# Tuning a minibinder against a bacterial glutamyl-tRNA amidotransferase

## The starting design

The starting design is an 89-residue minibinder that lays a four-stranded sheet across a mostly helical surface of its target, a bacterial glutamyl-tRNA amidotransferase (possibly a single domain of it). Every structure and binding effect described here is a computational prediction, not a measurement.

Target sequence: MTLKEQIIADMTAAMKAKDASRTSTLRMVKAAIMNREKESGTPIDDEDVLKLLRSQVKQRRDSVEQYQKANRQDLAEKETTEIAVIESYLPQAASAEEIEQAVVEAIAETGATSMKDMGAVMKASMAKLAGKNAEGRFVSETVKKKLS

Starting binder sequence: MENEKIIAVHKNPDGRYLAVIKISFEGSILVYVNLQGSPKDGFKITYIYGYDEKNKKLSKEEVEKLKKKLEEIVKEKEKEINEKAKKLQ

Structure prediction before any mutation:
């Protein structure tokens, strides 16, 4: 069963269970998948679904921060619970140790010596972390630390 | 004063459970703990959203100082999470 098929099946199950929050979250994810397929003209694969889910999580984490700043804990709680649903389809987050190791390997592989090599190191680091949920900001901070 | 509250529980058809616990420390620091697991395997923290008294995001170091206490709270809440999950239709 593909990840897309699992998400659609889980949305249907949430509808039958009358879990409105879970249904709404998964319906938005399904809609985003369908729009991506229309734009590309090709079926979406699991890797593209994972990219889309990571983007959804990032957007919603930004919303949590904004709602907290506005003292809207009710909205922040809603976003946090939606994030939990989406994250259940993502691989486990990369640890700090995994990120550091990937960056060290990427620097060695690319031969990077300075910040002008940042783009190459980031590309190689993200490739080495492809099986993990790695935050780009934390990866970039680690790269800067190693090259400065 | 109530410091820990389960604010969401979901059961995936594949047998995984998801939960979110809201935790208030001394009424000033607010933490949301996202969990994934099962009654058989226990629950693991998948993400921590922490905010200080000014609603600013806690640093990684501040979150790490809380992690042991958060794991204790999760262990205490596992039975309640399982009970709420059994009531899902």

Strands 1 and 2 of the binder cover the target's helix from Glu77 to Ser88. On strand 3, Tyr32 meets the target's Glu77 and Thr80, while the tyrosines of strand 4 reach the target's Arg61 and Gln68. All substitutions are in the binder, and each variant is built on and compared with the current lead, the best design so far.

## Strand 3 and the edge near the target's Gln92

With Asn34Gln, the binder is predicted to bind the target more avidly. On strand 3, Asn34 only grazes the target's Thr80, Ile83, Ala84 and Glu87, whereas Gln34 hydrogen-bonds to the target's Arg61 and Glu87. An amide can both accept and donate hydrogen bonds, and the extra methylene probably brings it within reach of these oppositely charged partners. This variant becomes the current lead.

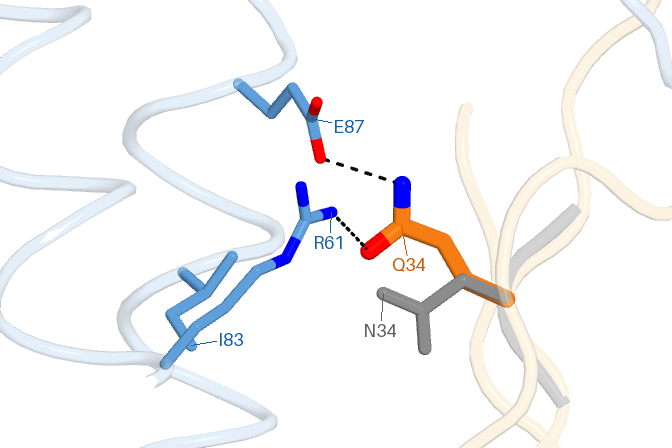
Asn34Gln near the target's Arg61, Ile83 and Glu87, with the old side chain gray, the new one orange and target residues blue. The close-ups each come from a single predicted structure, whose polar contacts are dashed; the text counts only contacts that most of the models share.

Under the Arg16Gln variant, interaction with the target is expected to be strongly disfavoured. In the current lead, Arg16 on strand 2 lies against the target's Gln92; with glutamine there, no reliable complex emerges. Arginine's length or charge may matter, although this contact alone hardly explains so large an effect. Arg16 stays.

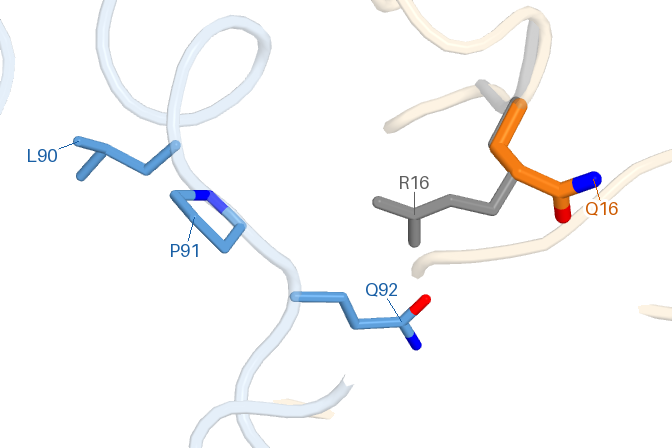
Arg16Gln beside the target's Leu90, Pro91 and Gln92.

For Gln36Val + Lys60Arg, predicted binding moves sharply downward. Gln36 on strand 3 rests on the target's Gln92 and hydrogen-bonds to the backbone of its Ala93, while Lys60 in the binder's first helix touches the target's Glu141. The variant has no dependable placement and is dropped. Valine's side chain cannot form that hydrogen bond, but either substitution could be responsible.

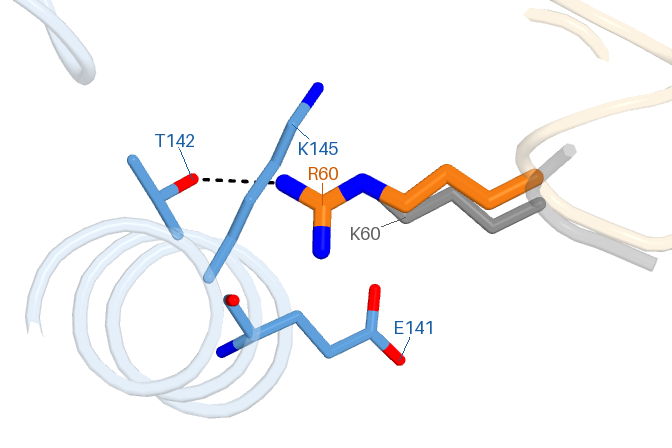
Lys60Arg near the target's Glu141, Thr142 and Lys145.

## The middle of the sheet and its neighbours

Following Tyr32Leu, the modelled complex is less stable. Tyr32 lies against the target's Glu77 and Thr80 and hydrogen-bonds to Glu77. Leu32 instead meets the target's Ile83 and Ala84 as the binder shifts, and the binder's Ile7 and Ala8 leave the target's Thr81. A large aromatic side chain may help hold the sheet in register, so tyrosine is kept.

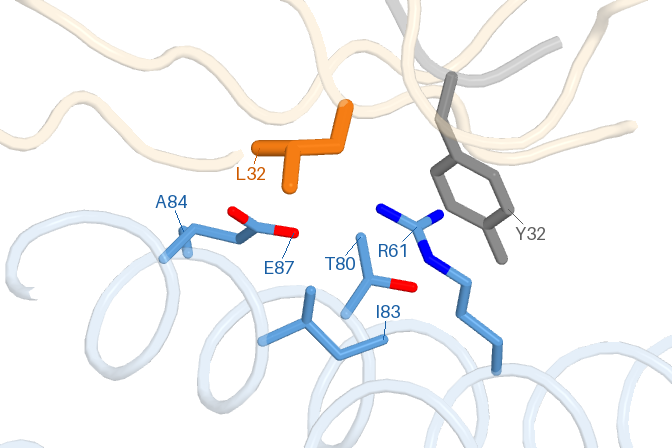
Tyr32Leu with the target's Arg61, Thr80, Ile83, Ala84 and Glu87, the old binder laid onto the new pose.

With Tyr32Val + Tyr51Glu, the binder is expected to bind far less avidly. The pair removes the ring lying on the target's Glu77 and Thr80, along with the strand 4 ring on its Gln68. No convincing arrangement is found, and neither substitution is retained. This fits a need for bulk at position 32, though the new negative charge could also contribute.

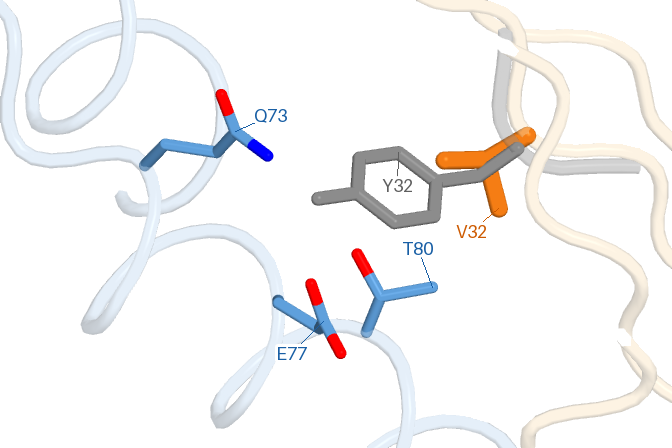
Tyr32Val laid onto the earlier design's pose, near the target's Gln73, Glu77 and Thr80.

Under Lys22Arg + Tyr32Trp, the predicted interaction is heavily disfavoured. Both original residues engage the target's Glu77, Lys22 through a salt bridge from strand 2 and Tyr32 through a hydrogen bond. Enlarging both might crowd that site, but the variant's position is too uncertain to tell. The current lead stands.

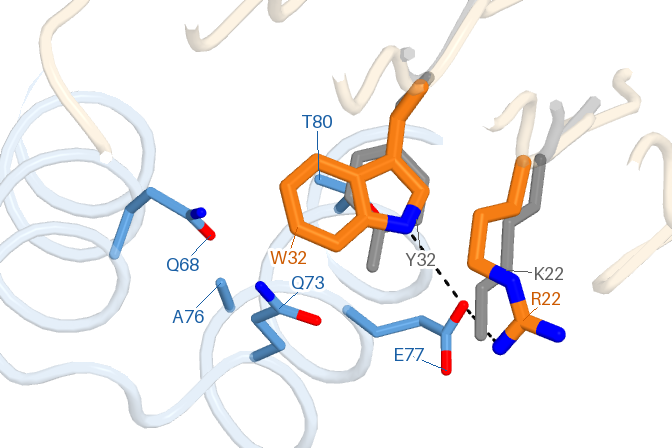
Tyr32Trp + Lys22Arg around the target's Gln68, Gln73, Ala76, Glu77 and Thr80.

For Leu18Phe + Asn55Glu, the computed direction of binding is steeply downward. Leu18 on strand 2 sits against the target's Ala84 and Glu87, and Asn55, in a loop, hydrogen-bonds to the target's Gln68 and Asn71. The variant finds no trustworthy fit and is set aside. Phenylalanine may be too bulky, or glutamate may disrupt the loop's bonds; the pair cannot distinguish these possibilities.

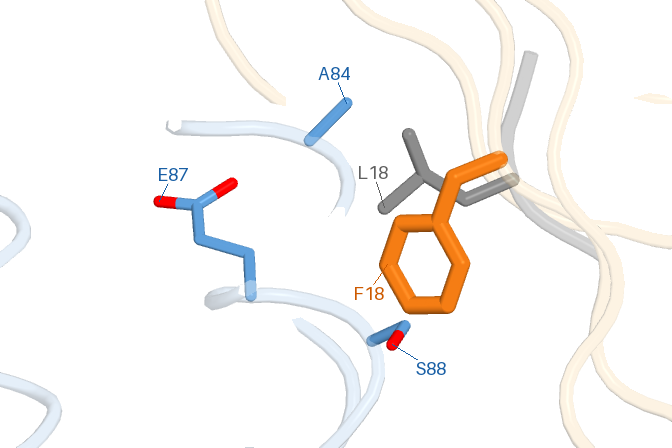
Leu18Phe facing the target's Ala84, Glu87 and Ser88.

## The flanks of the sheet and Tyr32

Following Asp14Gln + Tyr51Phe, the complex is predicted to be more stable. Tyr51 touches the target's Gln68, whereas Phe51 spreads over its Val64, Glu65 and Gln68. Asp14, in a loop, has no persistent partner, and Gln14 just brushes the target's Leu90. Broader ring contact could help, as could removing a negative charge near an acidic surface. Both substitutions enter the current lead, with the credit unresolved.

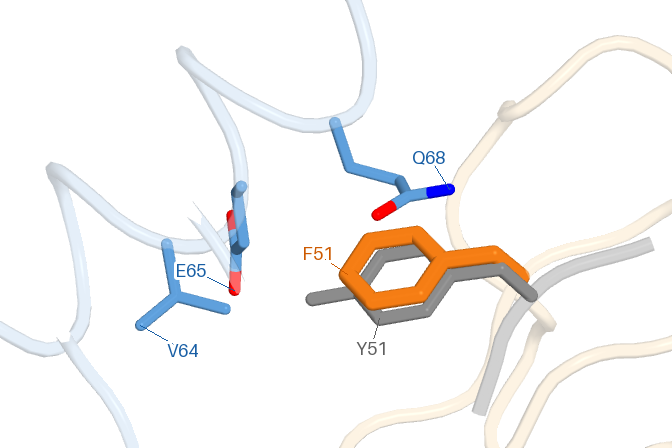
Tyr51Phe beside the target's Val64, Glu65 and Gln68.

With His10Val + Asn12Ala, the binder is predicted to bind much more avidly. On strand 1, Val10 gives up histidine's hydrogen bond to the target's Arg22 but still covers its Ala84 and Val85. Ala12, like Asn12, rests on the target's Ser88. The binder's Leu18 also regains contact with the target's Ala84, and Tyr49 gains contact with its Ile83.

Smaller, nonpolar side chains plausibly let the sheet settle closer without burying polar groups, an advantage that may outweigh the lost hydrogen bond. The two substitutions are carried forward together.

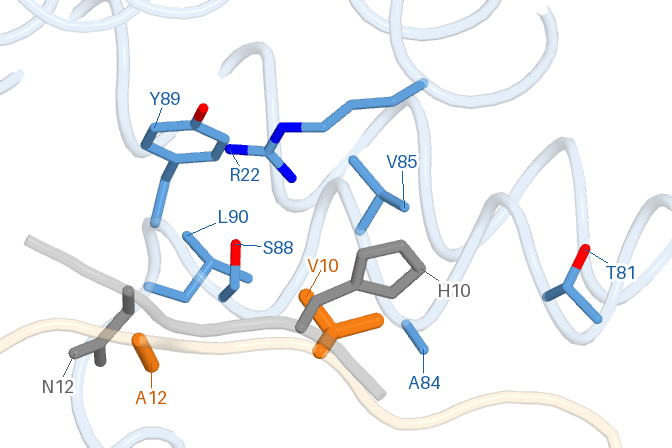
His10Val + Asn12Ala near the target's Arg22, Ala84, Val85 and Ser88.

Under Val10Ile + Tyr32Trp, the modelled interaction is essentially unaffected. Ile10 covers the same target residues as valine. Trp32 keeps tyrosine's contacts with the target's Glu77 and Thr80, hydrogen-bonds to Glu77 and extends to its Gln68, Gln73 and Ala76, while the binder's Gln36 leaves the target's Gln92. Tryptophan can therefore fit, suggesting that its earlier setback depended on Lys22Arg or on the older background. Neither substitution is adopted.

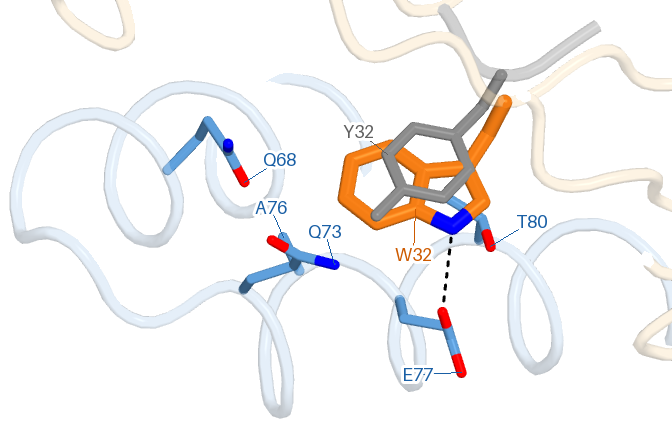
Tyr32Trp among the target's Gln68, Gln73, Ala76, Glu77 and Thr80.

For Phe51Asn, predicted binding shows no clear movement. Asn51 abandons the target's Val64, Glu65 and Gln68 and only skims its Lys145. The binder's Asn55 also loses its hydrogen bonds, but new ones form from the binder's Tyr32 to the target's Gln73, and from the backbone of the binder's Leu30 to the target's Gln68. These may offset the losses. Phe51 remains.

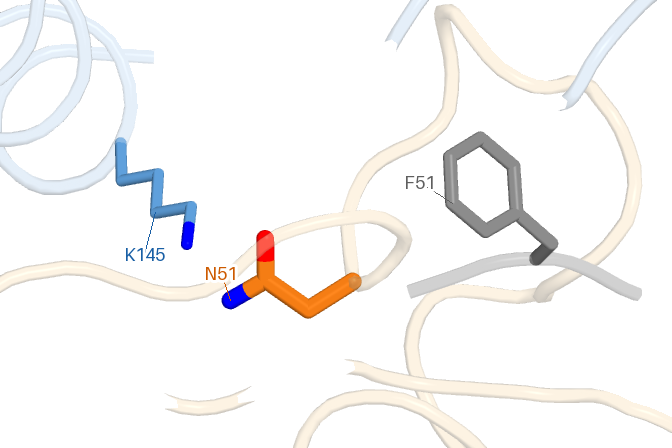
Phe51Asn near the target's Lys145, with the old binder laid onto the new pose.

Following Phe51Ser, the computed complex is about equally stable, and the current lead is unchanged. Ser51 has no lasting contact with the target. Again Asn55 lets go, and Tyr32 hydrogen-bonds to the target's Gln73. The ring at position 51 thus appears dispensable, which cautions against attributing the earlier gain from Asp14Gln + Tyr51Phe to its packing.

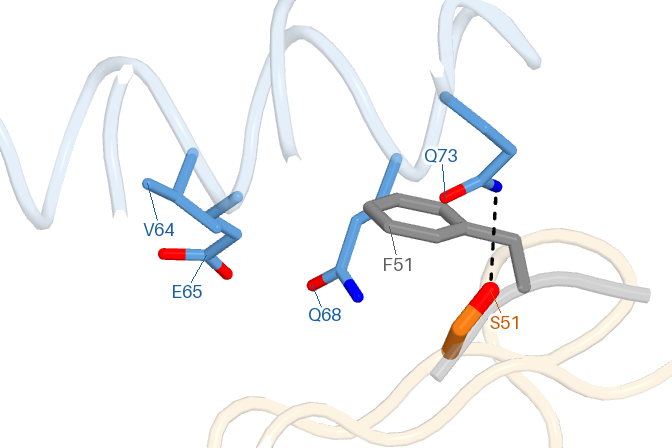
Phe51Ser with the target's Val64, Glu65, Gln68 and Gln73.

## Strand 4 beside the target's Arg61

With Tyr47Ile, the binder is expected to bind much less avidly. Tyr47 lies against the target's Arg61; Ile47 keeps that contact and adds the target's Phe138. Across the sheet, however, the binder's Ile7, Val10 and Leu18 lose the target's Thr81, Val85 and Ala84, respectively. A flat ring against arginine may set the sheet's angle in a way that a branched side chain cannot. Tyrosine stays.

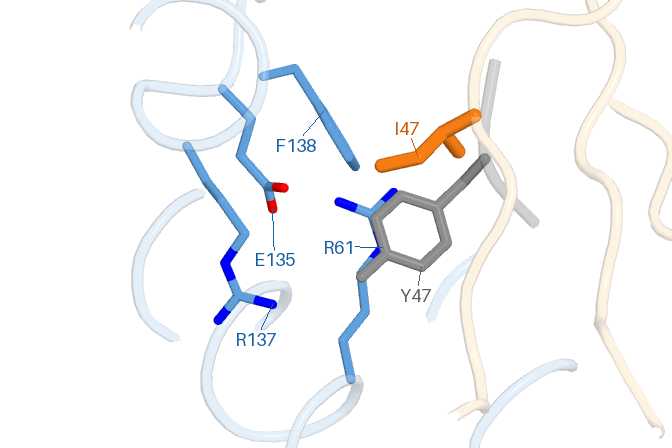
Tyr47Ile near the target's Arg61, Glu135, Arg137 and Phe138.

Under Tyr49Leu, the interaction is predicted to be disfavoured. Tyr49 hydrogen-bonds to the target's Arg61 and fits against its Arg61, Val64, Thr80 and Ile83. Leu49 retains only the packing on Arg61, and the binder's Gln34 loses its hydrogen bond to that arginine too. The site seems to suit tyrosine's combination of a broad ring and a polar tip, so leucine is not kept.

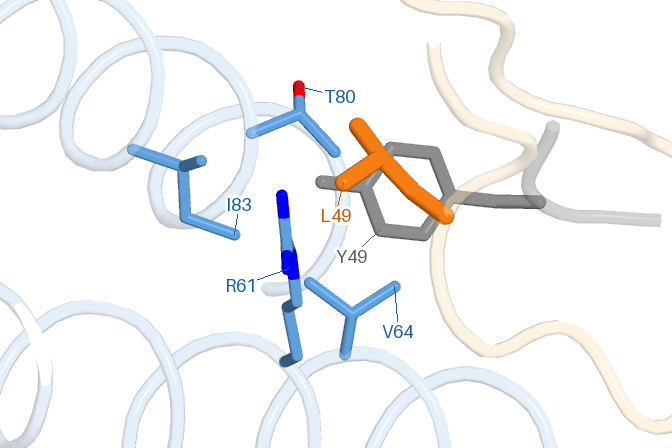
Tyr49Leu among the target's Arg61, Val64, Thr80 and Ile83.

For Leu30Phe + Tyr47Leu, modelled binding falls steeply. Phe30 on strand 3 keeps leucine's contact with the target's Gln73 and adds a backbone hydrogen bond to its Gln68. Leu47, like isoleucine, touches the target's Arg61 and Phe138, while the binder's Gln34 and Tyr49 both lose their hydrogen bonds to Arg61. The resemblance to Tyr47Ile points toward the missing ring, without clearing Phe30. The pair is discarded.

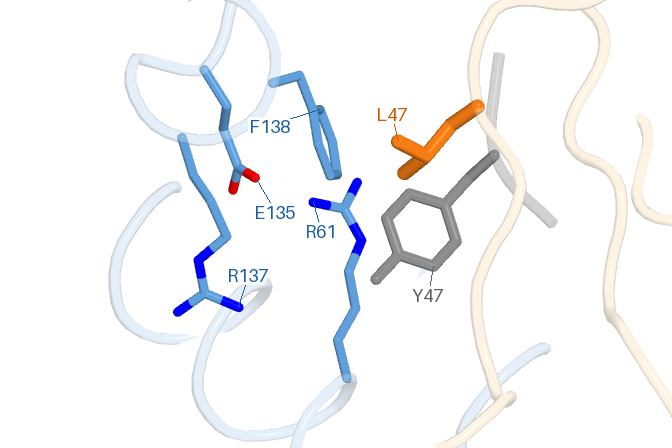
Tyr47Leu beside the target's Arg61, Glu135, Arg137 and Phe138.

## Strand 1 and the edge near the target's Leu90

Following Ala8His + Arg16Leu, the predicted complex is far less stable. His8 on strand 1 touches the target's Thr81, as alanine does. Leu16 still meets the target's Gln92 but cannot make the hydrogen bond that Arg16 forms with the backbone of the target's Leu90 in the current lead. That loss is a plausible cause, though histidine's bulk may also matter. Neither substitution is kept.

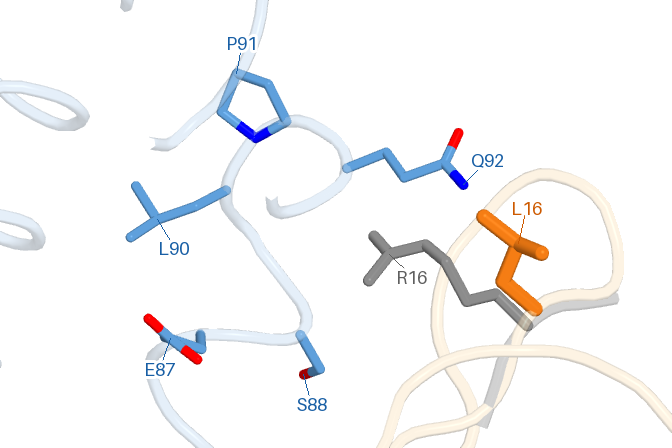
Arg16Leu near the target's Glu87, Ser88, Leu90, Pro91 and Gln92.

With Ile7Glu + Gln36Leu, the binder is expected to hold the target far more weakly. Ile7 rests on the target's Glu77 and Thr81, so glutamate here would put like charges together. Leucine at position 36 would forfeit the hydrogen bond to the backbone of the target's Ala93. No credible bound structure is available to test either explanation, and the current lead is retained.

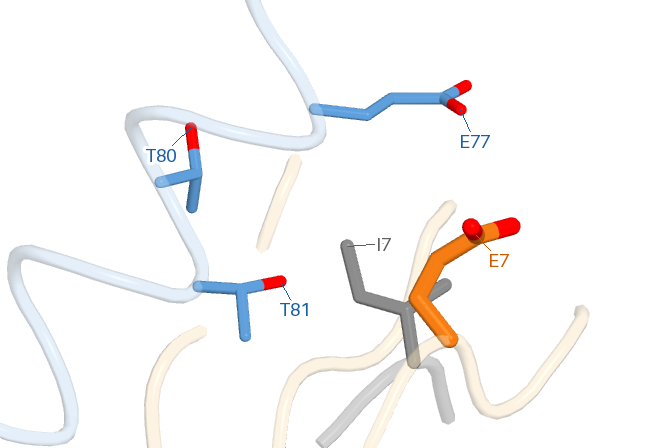
Ile7Glu facing the target's Glu77, Thr80 and Thr81.

Under Lys11Tyr + Arg16Pro, the computed interaction is strongly disfavoured. Lys11 on strand 1 scarcely reaches the target's Ser88, and Tyr11 finds no steady partner. Pro16 loses arginine's contacts with the target's Leu90 and Gln92, and, lacking a backbone NH, may also distort strand 2. Given Arg16Gln, position 16 is the likelier cause. The variant is not carried forward.

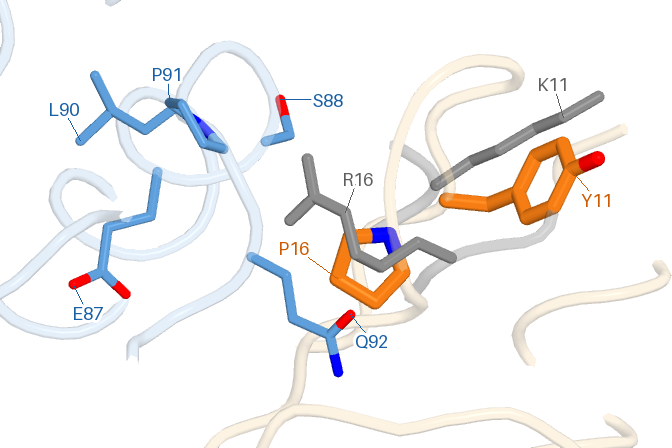
Arg16Pro + Lys11Tyr near the target's Glu87, Ser88, Leu90, Pro91 and Gln92.

## The resulting interface

The best design overall carries His10Val + Asn12Ala + Asp14Gln + Asn34Gln + Tyr51Phe. It is predicted to bind far better than the starting design, with a confidently modelled interface.

Final binder sequence: MENEKIIAVVKAPQGRYLAVIKISFEGSILVYVQLQGSPKDGFKITYIYGFDEKNKKLSKEEVEKLKKKLEEIVKEKEKEINEKAKKLQ

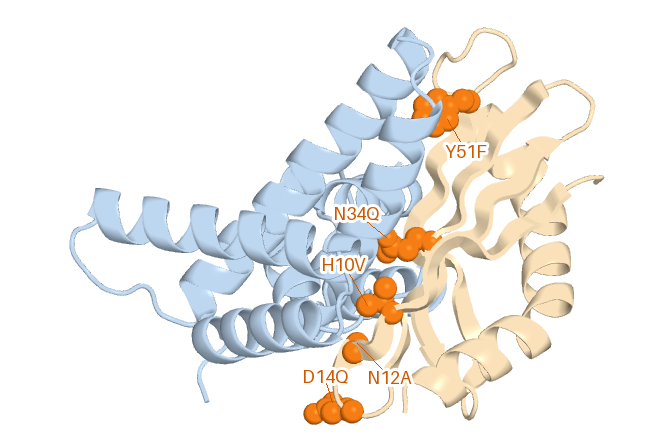
The whole final complex, with the target pale blue, the binder pale orange and side chains that differ from the start as orange spheres.

The predictions favour a sheet that combines close nonpolar packing with a few well-placed polar groups. Over the target's Ala84, Val85 and Ser88, they favour compact nonpolar residues at binder positions 10 and 12, supported as a pair. Around the target's Arg61, they favour tyrosines at binder positions 47 and 49, with Gln34 bridging to the target's Glu87. Binder position 32 appears to need a large aromatic against the target's Glu77 and Thr80, and position 16 the long, charged arginine that reaches the target's Leu90 backbone. Position 51 is permissive, accepting phenylalanine, asparagine or serine.

The clearest things to avoid, on these predictions, are replacing Arg16 and exchanging Tyr32, Tyr47 or Tyr49 for aliphatic residues. The binder's Ile7, Ala8, Leu18, Lys22, Leu30, Gln36, Asn55 and Lys60 are also prudent to keep, though the evidence for each comes only from paired substitutions. Across this surface, the predictions favour preserving the seating of the whole sheet over adding contacts at any one position.